# Designing a minibinder against a DUF7793 domain-containing protein

The target is a DUF7793 domain-containing protein from Flavobacteriaceae, possibly one domain of it. Its site spans two helical stretches and nearby loops, mixing arginines with aromatic and aliphatic side chains.

Target sequence: MNFLETNFAVMQLRENILFFRYKQIPQFDLSVAKQLVADRLRLQREQAYPVLCDMRQYNQPDLEARRYLAVQGSVLIRAVAYVIPPDTRNHVIYFFIRVDQPVGNANIFTHEQEALRYLKKYV

Starting minibinder, 93 residues: SGGYMTLEEKIEFVEDLLRAIAEGDEEEIDRLLNYYYRVDAEAKANPEAERTELDEEFDDFVVDFGVLFYKEYDPEKMRELAEEMLEKLRRLQ

Every structure and binding outcome here is computed, with nothing measured. Each variant mutates the binder's parent sequence, meaning the best design so far, which is replaced only when a variant improves on it.

1. Asn34, on binder helix 2, hydrogen-bonds to target Gln60. Would the Asn34Gln variant be preferred over the parent sequence? Yes, it is predicted to bind better, and the mutation is kept. Gln34 preserves the hydrogen bond and reaches target Phe95, while binder Asp40 gains a salt bridge to target Arg98. The extra methylene probably adds reach without sacrificing the amide.

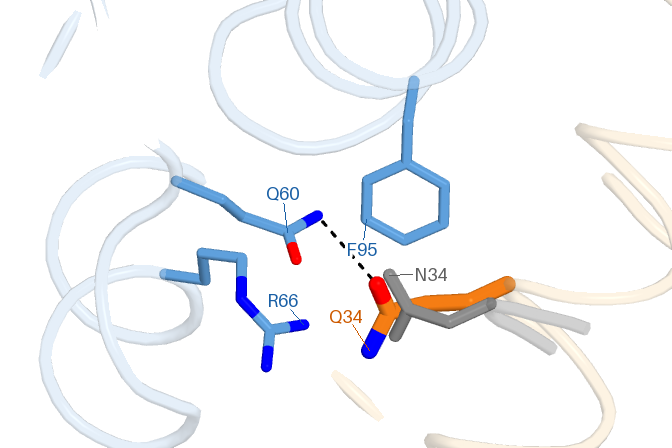
Asn34Gln with target Gln60, Arg66 and Phe95, showing the old side chain in gray, the new in orange and target residues in blue. The close-ups each come from a single predicted structure, whose polar contacts are dashed; the text follows the consensus of the predictions, so the two can differ.

2. Val63, on binder helix 3, only grazes target Arg98. Does the Val63Leu variant retain less affinity than the parent sequence? No, its predicted affinity is much the same, so the parent stays. Leucine also just brushes Arg98, apparently adding little useful contact.

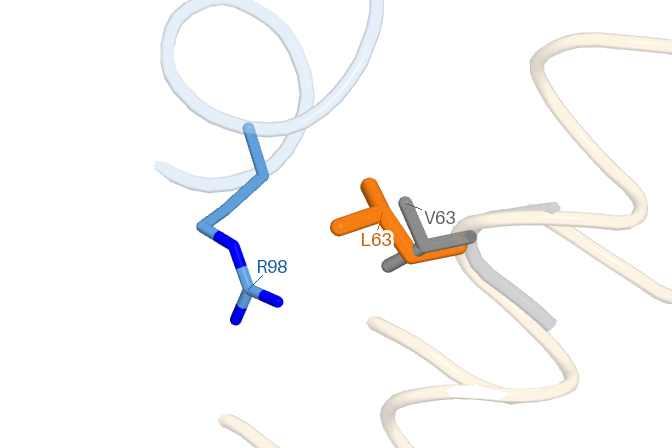
Val63Leu beside target Arg98.

3. Binder Arg19 has no lasting contact, Glu26 pairs with target Arg67, Ala41 touches target Tyr94, and Val63 grazes target Arg98. What verdict would you give Arg19Lys, Glu26Asp, Ala41Met and Val63Leu together? Favourable; predicted binding goes up, and all four carry forward. Met41 spreads across target Arg89, Asn90, His91 and Tyr94, while Asp26 keeps the salt bridge without sitting near target Glu64. Fuller packing and less repulsion may both help, but no single mutation can be credited.

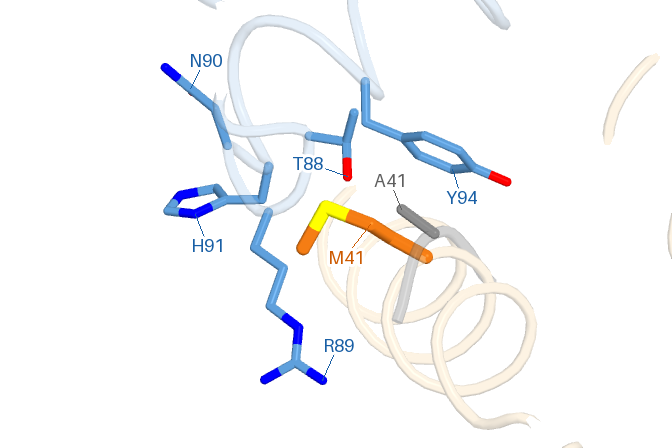
Ala41Met with target Arg89, Asn90, His91 and Tyr94.

4. Binder Leu32 lacks a steady partner, Asp40 engages target Tyr94 and Arg98, Met41 covers the patch just described, and Glu42 skims target Arg89. How would you characterise the impact of Leu32Met, Asp40Arg, Met41Ala and Glu42Asp? The modelled bound state is greatly destabilised. Asp42 pairs with target Arg89, but Arg40 loses its partners and Ala41 keeps only target His91. Reversing a charge near an arginine and shrinking a packing residue are both plausible causes.

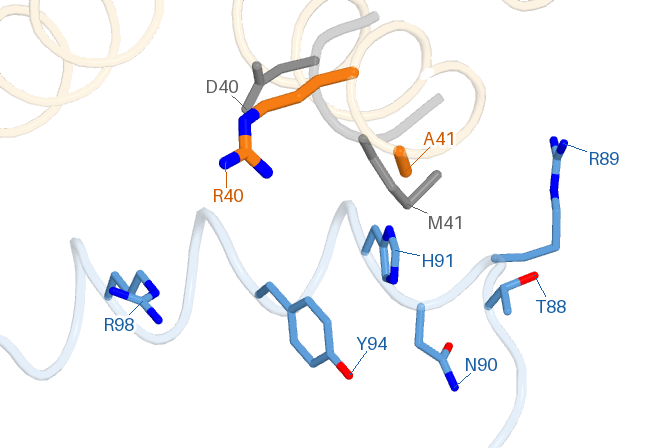
Met41Ala and Asp40Arg with target Arg89, His91, Tyr94 and Arg98.

5. Binder Met41 lies against target Arg89, Asn90, His91 and Tyr94. Would Met41Leu be preferred for engaging the target? No; neither is predicted to bind appreciably better, and methionine stays. Leucine keeps all those partners except Asn90, suggesting that another sizeable hydrophobic side chain can do this job.

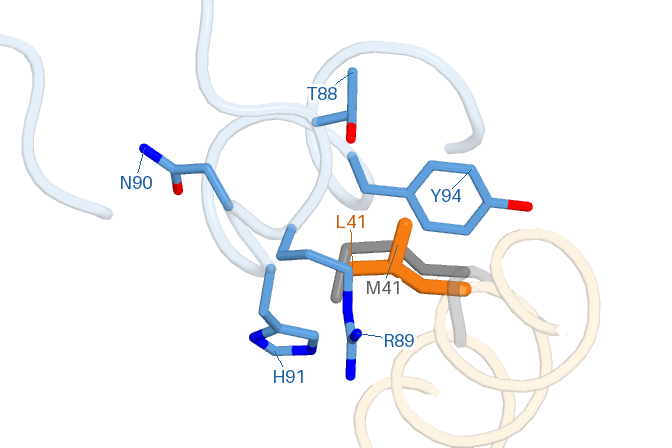
Met41Leu with target Arg89, Asn90, His91 and Tyr94.

6. Asp30, on binder helix 2, touches target Leu63 and forms a salt bridge with target Arg66. Does the Asp30Glu variant retain less affinity? Yes, it is predicted to retain far less. Glu30 keeps the salt bridge but leans against Arg66 instead of Leu63. Since the charge is unchanged, the shorter acid probably fits the spacing better.

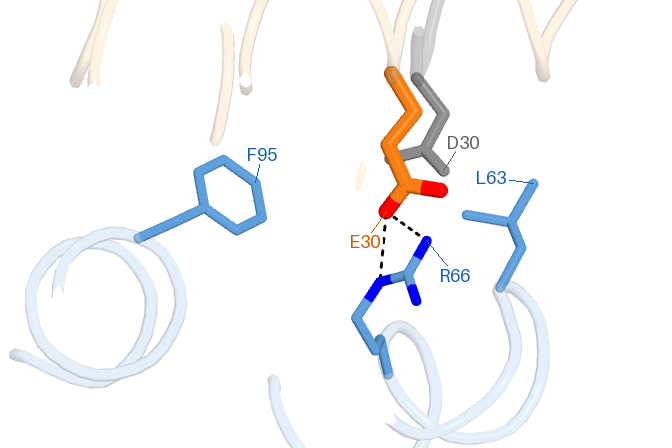
Asp30Glu with target Leu63, Arg66 and Phe95.

7. Binder Asp26 pairs with target Arg67, Met41 covers its patch, Gly66 has no steady contact, and Lys71 touches target Ala70. What verdict would you give Asp26Glu, Met41Ala, Gly66Ala and Lys71Arg? Unfavourable; predicted binding goes down. Glu26 and Arg71 keep the same partners, and Ala66 reaches target Val99. However, Ala41 holds only target His91, and binder Asp40 loses target Tyr94. Thinner packing there may be responsible, though the mutations cannot be separated.

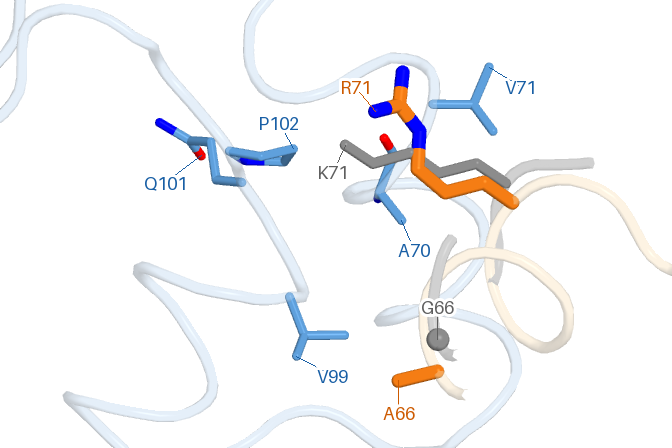
Lys71Arg and Gly66Ala with target Ala70, Val71 and Val99.

8. Phe69, on binder helix 3, rests against target Leu63 and Arg67, with a backbone hydrogen bond to the latter. How does Phe69Tyr affect the bound state? It is predicted to be strongly destabilised. Tyr69 still touches and hydrogen-bonds to Arg67 but loses Leu63. The added hydroxyl may shift the ring away from that hydrophobic partner.

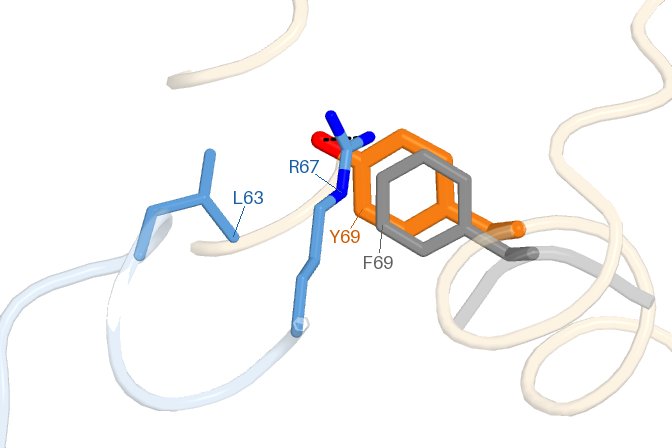
Phe69Tyr with target Leu63 and Arg67.

9. Binder Asp30 engages target Leu63 and Arg66, and Arg38 hydrogen-bonds to target His91. Binder Leu33 and Leu63 skim target Phe95 and Arg98, respectively. Would a variant with Asp30Met, Leu33Phe, Arg38Leu and Leu63Val be preferred? No, the parent sequence is predicted to bind far better. The variant cannot be placed reliably on the target, so its contacts are unknown. Removing the charged groups at positions 30 and 38 is one possible cause.

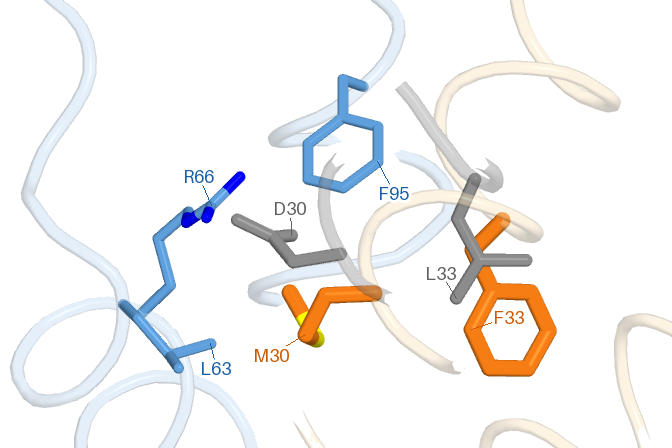
Asp30Met and Leu33Phe with target Leu63, Arg66 and Phe95.

10. Binder Gln34 hydrogen-bonds to target Gln60 and touches target Phe95. Does Gln34Ile leave less affinity? Yes, predicted affinity falls steeply. Ile34 trades both partners for target His91, and binder Asp40 loses target Tyr94, although binder Lys71 gains contacts. A branched side chain with no amide probably cannot maintain the same seating.

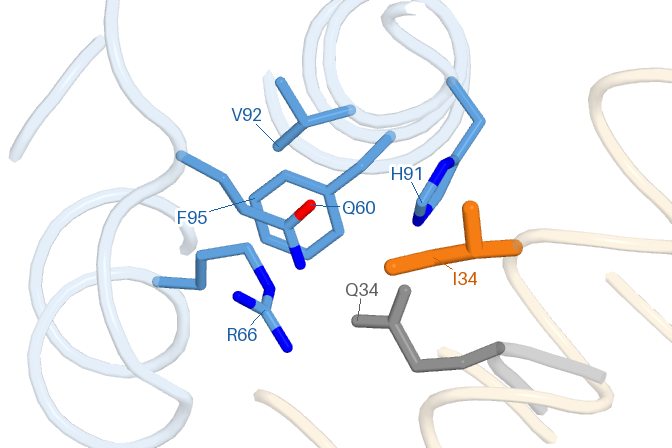
Gln34Ile with target Gln60, His91 and Phe95.

11. Tyr70, on binder helix 3, nestles against target Leu63, Phe95 and Val99. What verdict would you give Tyr70Asp? Very unfavourable; predicted binding drops sharply. The binder adopts a different pose, with Asp70 touching target Arg89 and His91 and hydrogen-bonding to the backbone of target His91 and Val92. A small acid probably cannot replace an aromatic ring on the original hydrophobic surface.

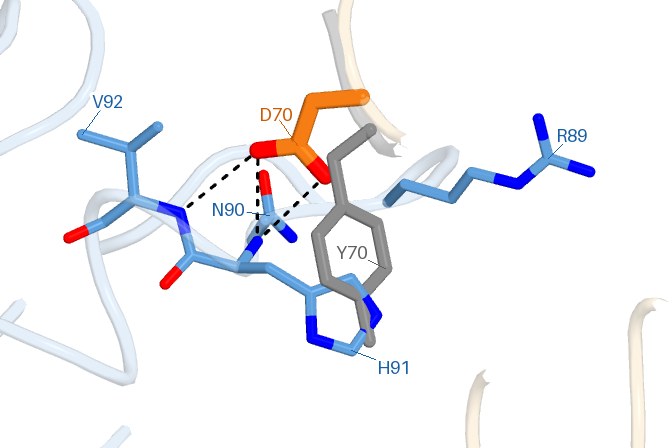
Tyr70Asp, with the old binder laid onto the new pose, beside target Arg89, Asn90, His91 and Val92.

12. Lys44, on binder helix 2, hydrogen-bonds to target Tyr94 and lies near target Arg98. How would you characterise the impact of Lys44Val? The modelled bound state is stabilised, and the mutation is kept. Val44 only brushes Tyr94 but no longer puts a positive charge beside Arg98. Relief of that repulsion probably outweighs the lost hydrogen bond.

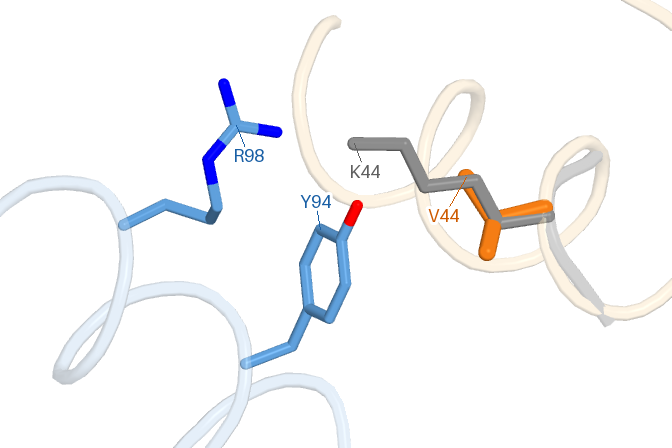
Lys44Val with target Tyr94 and Arg98.

13. Asp59, on binder helix 3, forms a salt bridge with target Arg98. Would the Asp59Leu variant be preferred? No, the parent sequence is expected to bind far better. Leu59 hardly meets Arg98, and binder Tyr37, Asp40 and Glu42 also lose contacts. The acid may both balance the arginine's charge and position it for neighbouring interactions.

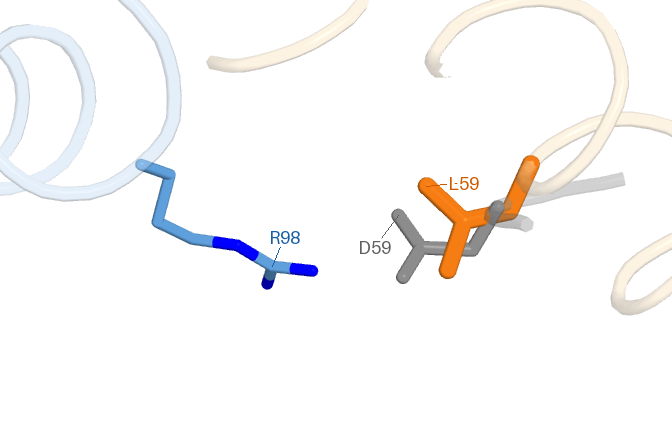
Asp59Leu beside target Arg98.

14. Lys71, on binder helix 3, touches target Ala70. Does the Lys71Leu variant retain less affinity? Yes, much less in the prediction. Leu71 keeps Ala70 and adds target Val71, so the contacts do not explain the loss.

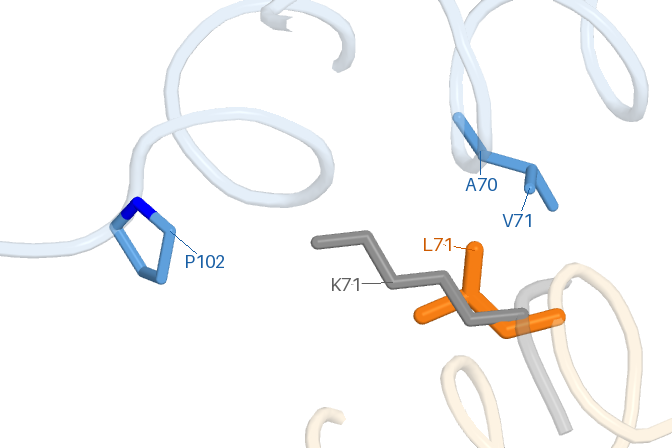
Lys71Leu with target Ala70, Val71 and Pro102.

15. Binder Arg38 hydrogen-bonds to target His91, Asp40 engages target Tyr94 and Arg98, Met41 covers its patch, and binder Leu63 grazes target Arg98. What verdict would you give Arg38Gln, Asp40Asn, Met41Ala and Leu63Arg? Strongly unfavourable; predicted binding goes far down. Gln38 touches His91 without the hydrogen bond, the other new residues find no steady partners, and binder Glu42 loses its bridge to target Arg89. The combined losses along helix 2 probably account for the drop.

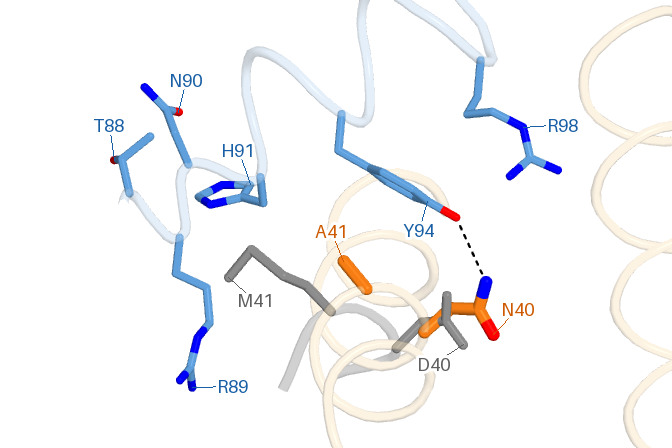
Met41Ala and Asp40Asn with target Arg89, His91, Tyr94 and Arg98.

16. Binder Tyr37 lies against target Tyr94, Phe95, Arg98 and Val99, and Tyr70 against target Leu63, Phe95 and Val99. Binder Met41 covers its patch, while Val44 skims target Tyr94. What impact do Tyr37Glu, Met41Glu, Val44Glu and Tyr70Ala have? The computed bound state is greatly destabilised. Glu37 keeps target Phe95 and pairs with target Arg98, Glu41 hydrogen-bonds to the backbone of target His91, and Glu44 and Ala70 make only glancing contact. The new polar interactions probably cannot repay the lost hydrophobic packing.

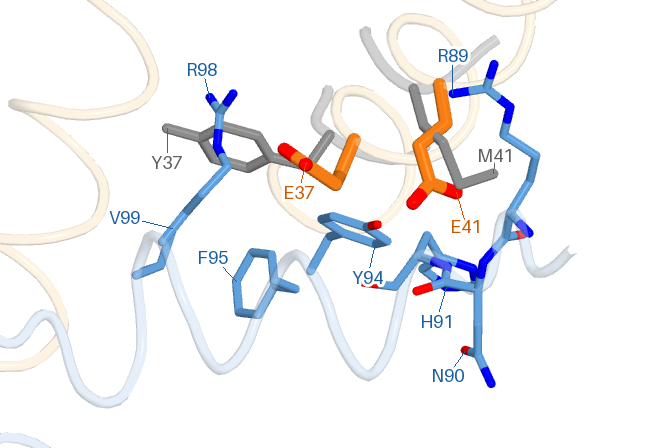
Met41Glu and Tyr37Glu with target His91, Tyr94, Phe95, Arg98 and Val99.

The best design overall is variant 12, carrying Arg19Lys, Glu26Asp, Asn34Gln, Ala41Met, Lys44Val and Val63Leu. It is predicted to bind far better than the start, and its interface is modelled with confidence.

Final sequence: SGGYMTLEEKIEFVEDLLKAIAEGDDEEIDRLLQYYYRVDMEAVANPEAERTELDEEFDDFVLDFGVLFYKEYDPEKMRELAEEMLEKLRRLQ

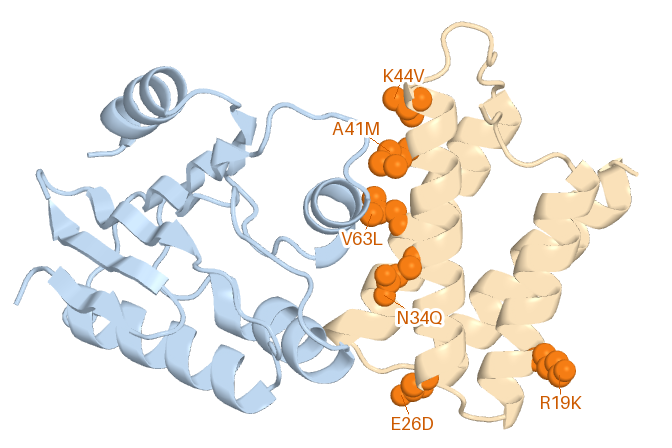
The final complex, with the target pale blue, the binder pale orange and side chains that differ from the start as orange spheres.

The predictions favour a binder with aromatic packing: Phe69 against target Leu63 and Arg67, and Tyr70 across target Leu63, Phe95 and Val99. Binder Tyr37 extends this surface, though it is never mutated alone. Position 34 prefers glutamine, which reaches target Gln60 and Phe95, and position 41 accepts methionine or leucine. Every variant returning it to alanine fares worse, always alongside other mutations.

Around this packing, the predictions favour acids facing the target's arginines, most clearly binder Asp30 with Arg66 and binder Asp59 with Arg98. Binder Asp26, Asp40 and Glu42 add salt bridges, and Arg38 a hydrogen bond, but their separate contributions are unresolved. Valine is preferred to lysine at 44, and lysine to leucine at 71. The changes to avoid are lengthening the acid at 30, putting isoleucine at 34, removing the acid at 59, adding a hydroxyl at 69 and replacing the ring at 70 with a small side chain.